The starting design was a 124-residue nanobody directed at a nuclear transport factor 2 family protein from Actinomycetes, or possibly one domain of it.

Target sequence: MPDLPAPAAQAWDAIDRRDWADLRPLLHPYLHWHDRDVALRGRSHVMAHLADHPTPRPPDEVEVRDGQVYRWVRRLLPRPGVRNR

Starting nanobody: QVQLVESGGGSVQAGGSLRLSCAASGSLSSFLATAWFRQAPGKGREGVAVIGNKIDYADAVKGRFTISQDNAKNTLYLQMNSLKPEDTAMYYCAASNFYSARRSPFDFALYNYWGQGTQVTVSS

Residues are numbered sequentially along each chain, not by an antibody scheme. All structures and binding effects described here came from computation rather than experiment.

The nanobody's CDR3 lay along the target strand running from D60 to V64, where binder residues N97, Y99 and A101 made backbone hydrogen bonds with V64, V62 and D60, respectively. F98 packed against the target's E63, and Y99 against its L4, P5 and V62. From CDR1, L32 covered the target's nonpolar P5, P7, V62 and V64, while N53 in CDR2 met the loop from D3 to P5. Each variant was made from, and compared with, the best design so far, termed the incumbent.

## Variant 1: position 53

The first mutation was N to S at position 53, where the asparagine had hydrogen-bonded to the target's D3 and packed against D3, L4 and P5. The variant was predicted to bind better and became the incumbent. Serine kept the packing without the hydrogen bond, suggesting that a smaller side chain fitted this loop more comfortably.

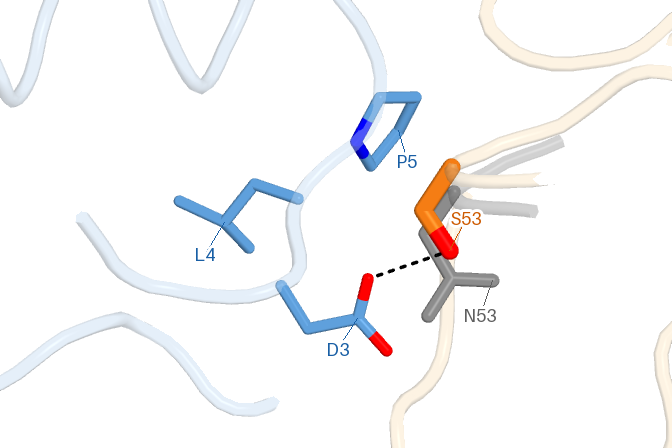
N to S at position 53 beside target D3, L4 and P5, with the old side chain in gray, the new in orange and target residues in blue. Here and below, any dashes link polar atoms that lie close in one sampled model; the discussion ignores those that don't recur across predictions.

## Variant 2: positions 97 and 98

N to L at position 97 was combined with F to A at position 98. N97 had paired with the target's V64, and F98 had rested on E63. The pair was predicted to be severely damaging, and no reliable binding geometry emerged. Either mutation might have unsettled CDR3 along the strand.

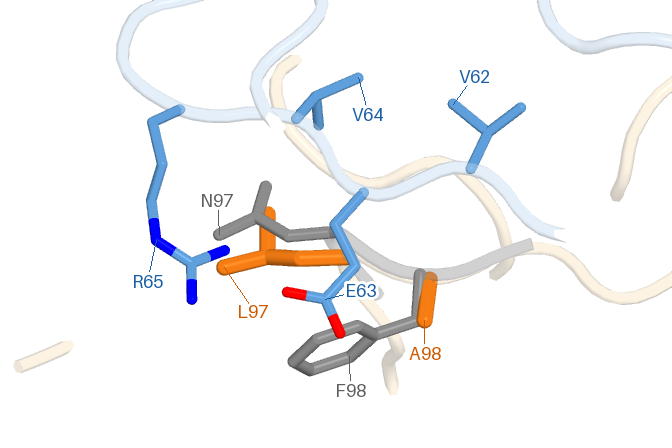
N to L at position 97 and F to A at position 98, with target V62 to R65.

## Variant 3: position 98

F to H at position 98 replaced the ring lying against the target's E63. Predicted binding was far worse. Histidine contacted E61 instead, and although the binder's N97 gained a hydrogen bond to the V64 backbone, it lost its packing there, as L32 did on P7. The larger, nonpolar phenyl ring probably helped to seat the surrounding interface.

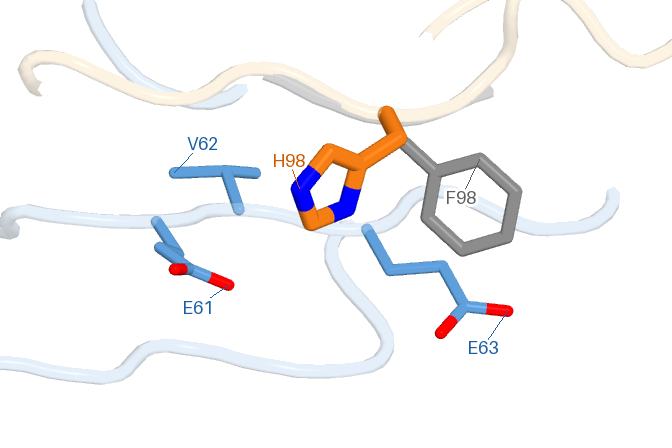
F to H at position 98, with target E61, V62 and E63.

## Variant 4: positions 100 and 101

This variant carried S to R at position 100 and A to N at position 101. The serine had only grazed the target's D60 and E61, while the alanine had packed and backbone-bonded with D60. It was inferior by the score. Yet arginine formed a salt bridge with E61, and asparagine added a hydrogen bond to D60. These polar contacts may not have repaid the cost of displacing water.

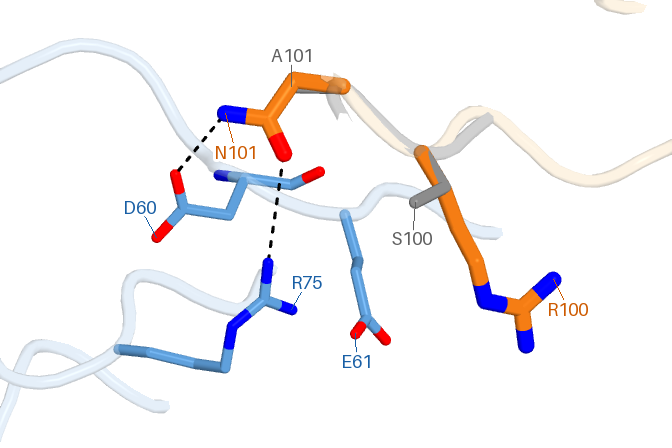
S to R at position 100 and A to N at position 101, with target D60, E61 and R75.

## Variant 5: positions 32 and 100

L to Y at position 32 accompanied S to W at position 100. L32 had covered the target's P5, P7, V62 and V64, whereas S100 had scarcely reached D60 and E61. The combination was predicted to be strongly deleterious. The nanobody could not be placed with confidence, perhaps because one or both large rings crowded the interface.

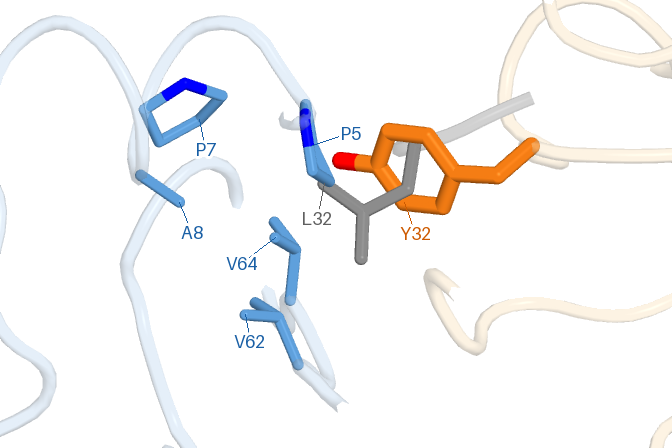
L to Y at position 32, with target P5, P7, A8, V62 and V64.

## Variant 6: position 29

S to D at position 29 altered a CDR1 residue that merely brushed the target's P7. The variant was predicted to bind much worse. Aspartate made no stable contact, so the contacts offered no explanation, although added negative charge may have been unwelcome near this acidic site.

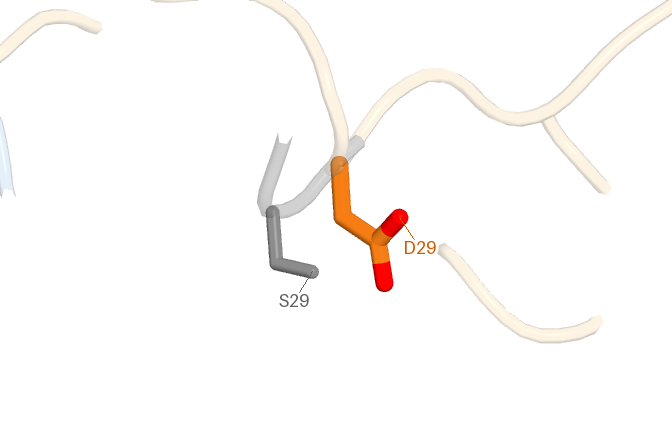
S to D at position 29, with no target residue near enough to be drawn.

## Variant 7: position 31

F to Y at position 31 added a hydroxyl to another residue in marginal contact with the target's P7. The mutation was predicted to be beneficial and was carried forward. Tyrosine touched P7 just as lightly, so any gain was probably indirect, perhaps through solvation or the shape of CDR1.

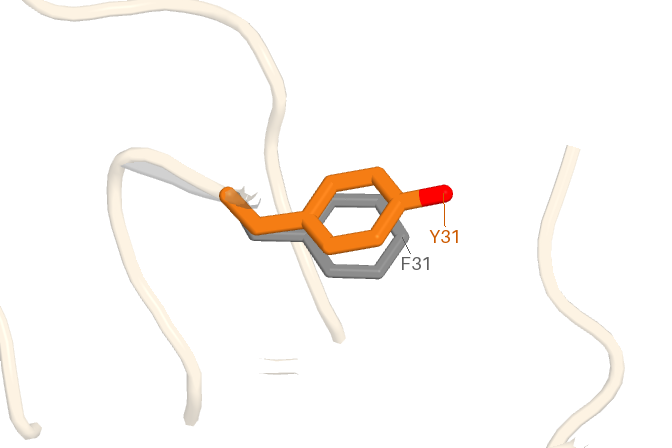
F to Y at position 31, with no target residue in drawing range.

## Variant 8: position 99

Y to E at position 99 removed a ring that packed on the target's L4, P5 and V62. In the incumbent, this tyrosine also hydrogen-bonded to the backbones of D3 and V62. The model predicted far worse binding and gave no dependable pose. Glutamate was probably a poor cover for nonpolar residues, and its charge may have been repelled by the target's D3, D60 and E61.

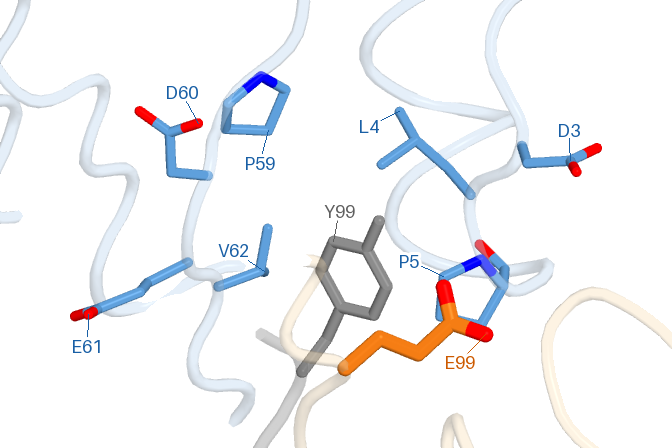
Y to E at position 99, laid onto the earlier design's pose, with target D3 to P5 and P59 to V62.

## Variant 9: positions 30 and 99

S to Q at position 30 was paired with Y to M at position 99. S30 had skimmed the target's P7, V64 and G67, and Y99 had bridged its loop and strand. This variant was greatly inferior by the score and again lacked a credible pose. Flexible methionine may have been no substitute for a flat ring, though glutamine could also have contributed.

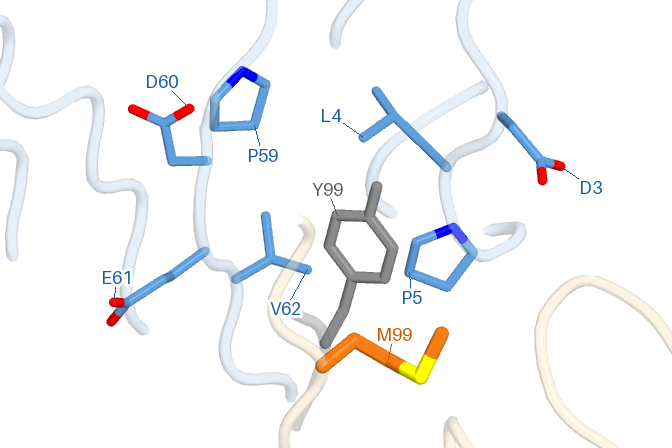
Y to M at position 99, with target D3 to P5 and P59 to V62.

## Variant 10: positions 53 and 98

Here S to D at position 53 joined F to Y at position 98. The serine had lain against the target's D3, L4 and P5, and the phenylalanine against E63. Together they were predicted to be highly damaging, leaving the binding mode uncertain. Repulsion between the new aspartate and the target's D3 was a plausible cause, but the added hydroxyl could not be excluded.

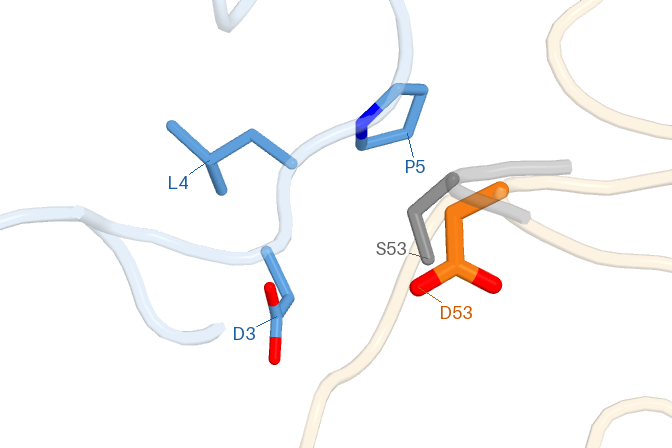
S to D at position 53, with target D3, L4 and P5.

## Variant 11: position 32

L to I at position 32 exchanged one isomer for another. In the incumbent, leucine contacted the target's P5, P7, V62, E63 and V64. The mutation was predicted to be strongly deleterious. Isoleucine retained P5, V62 and V64 but lost P7 and E63. Since it branches closer to the backbone, the result suggested that shape mattered here beyond hydrophobicity.

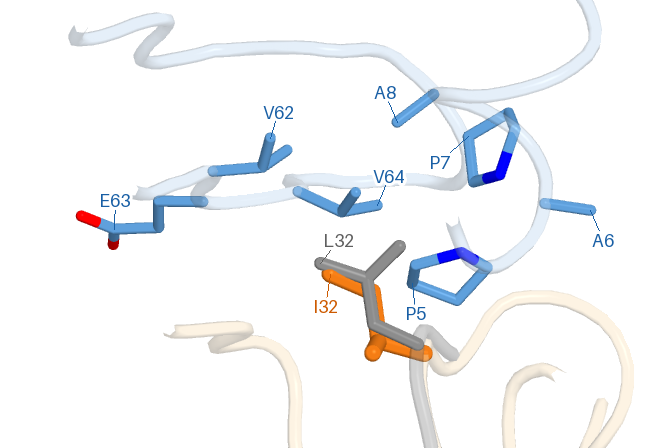
L to I at position 32, with target P5 to A8 and V62 to V64.

## Variant 12: positions 30 and 99

S to I at position 30 came with Y to W at position 99. S30 had made only glancing contact with the target's P7, V64 and G67, while Y99 had packed on L4, P5 and V62. The pair was predicted to be advantageous and entered the incumbent. Isoleucine packed against the target's D66 and G67. Tryptophan lost the hydrogen bond to D3, but kept the packing and the V62 backbone bond and extended onto D60 and E61. Either enlarged contact could have accounted for the gain.

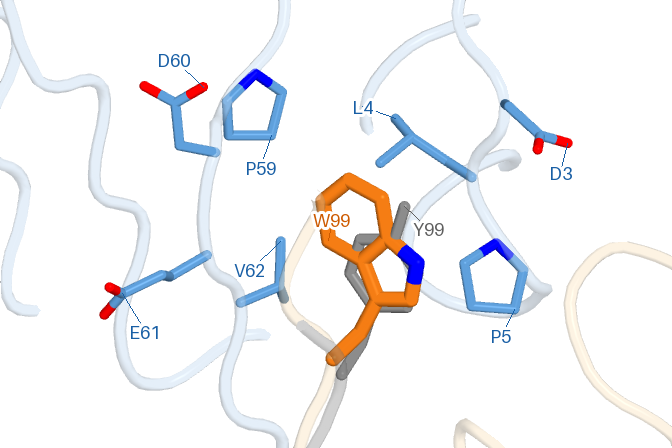
Y to W at position 99, with target D3 to P5 and P59 to V62.

## Variant 13: positions 31 and 53

Y to F at position 31 and S to N at position 53 restored two starting residues. Y31 had grazed the target's A6 and P7, and S53 by now hydrogen-bonded to D3 besides packing on the loop. The variant was predicted to bind far worse. Phenylalanine brushed only P7, and asparagine kept the packing while bonding to the D3 backbone. These small shifts explained little, but the outcome agreed with variants 1 and 7.

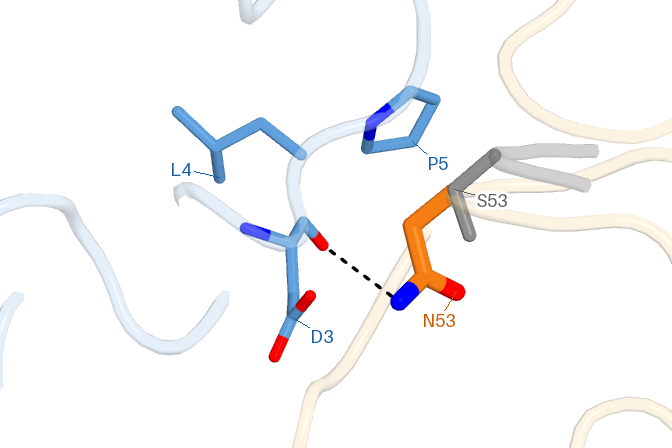
S to N at position 53, with target D3, L4 and P5.

## Variant 14: positions 31 and 52

Y to H at position 31 was made alongside G to A at position 52. The tyrosine had lightly touched the target's A6 and P7, and the glycine its P5. Superior by the score, this variant became the incumbent. Both new residues remained peripheral, but the binder's W99 gained packing and a hydrogen bond to the D3 backbone. Meanwhile, its S53 lost contact with L4, and its R102 approached the target's like-charged R75. Either mutation may have helped by subtly reseating the loops.

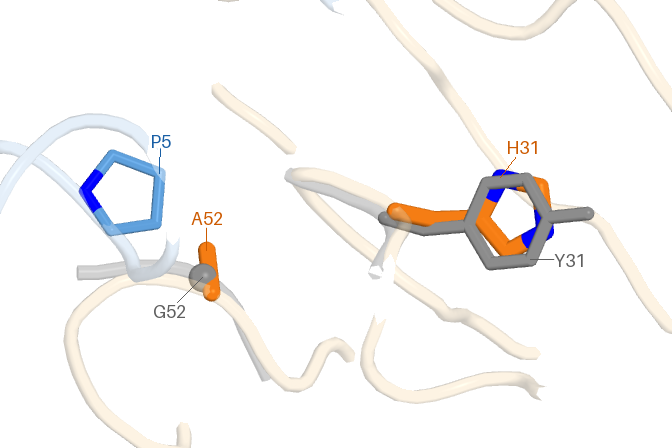
Y to H at position 31 and G to A at position 52, with target P5.

## Variant 15: positions 30 and 52

I to L at position 30 was combined with A to F at position 52. I30 had packed on the target's D66 and G67, and A52 had just reached P5. Predicted binding was much worse. Leucine kept the same partners, and phenylalanine only grazed D3 and P5. The contacts did not explain the loss, although the bulky ring may have strained CDR2.

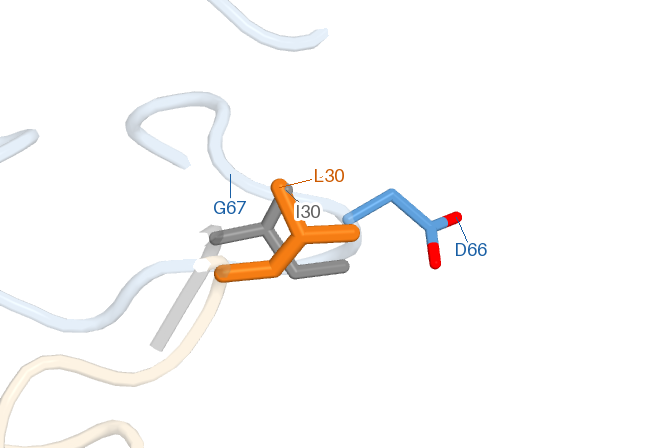
I to L at position 30, with target D66 and G67.

## Variant 16: position 53

S to A at position 53 removed the hydroxyl from a residue that hydrogen-bonded to the target's D3 and packed on D3 and P5. The mutation was predicted to be neutral, and the incumbent was retained. Alanine lost the hydrogen bond but packed on D3, L4 and P5, implying that small size mattered more than that bond.

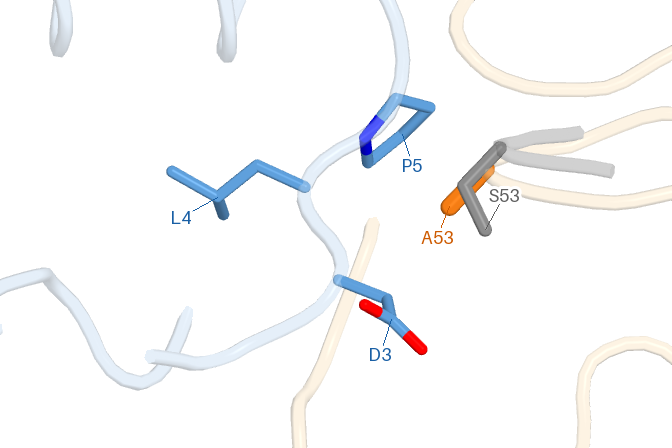
S to A at position 53, with target D3, L4 and P5.

## The resulting design

Variant 14 was the best overall, carrying I30, H31, A52, S53 and W99 in place of the starting residues. It had a confidently modelled interface and was predicted to bind far better than the starting design.

Final nanobody: QVQLVESGGGSVQAGGSLRLSCAASGSLSIHLATAWFRQAPGKGREGVAVIASKIDYADAVKGRFTISQDNAKNTLYLQMNSLKPEDTAMYYCAASNFWSARRSPFDFALYNYWGQGTQVTVSS

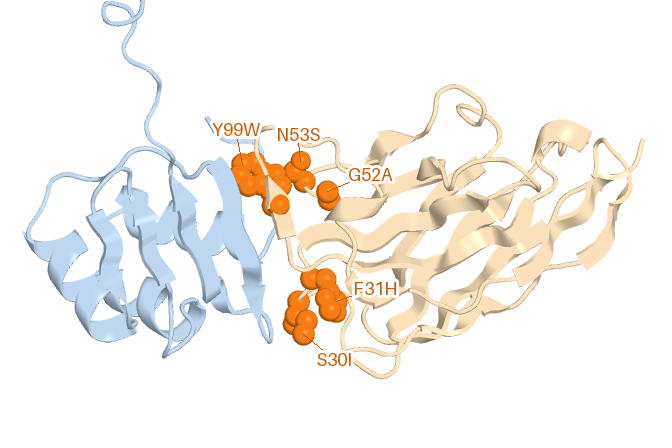
The whole final complex, with the target in pale blue, the binder in pale orange and the side chains that differ from the start as orange spheres.

For this target, the predictions favored a CDR3 paired through binder positions 97, 99 and 101 with the backbone of V64, V62 and D60. They favored a large aromatic residue at 99 spanning the target's loop and strand, phenylalanine at 98 against E63, and leucine at 32 over P5, V62 and V64. Position 53 was best kept small, as serine or alanine. At the margin, tyrosine was preferred to phenylalanine at 31, while I30, H31 and A52, like W99, had support only from paired mutations.

The predictions disfavored acidic residues at binder positions 29 and 99, and possibly 53, as well as isoleucine at 32 and histidine at 98. Paired mutations also cautioned against bulky rings at 32, 52 and 100, and against adding polar contacts to the target's D60 and E61. Overall, they favored closely fitted packing around a preserved backbone pairing.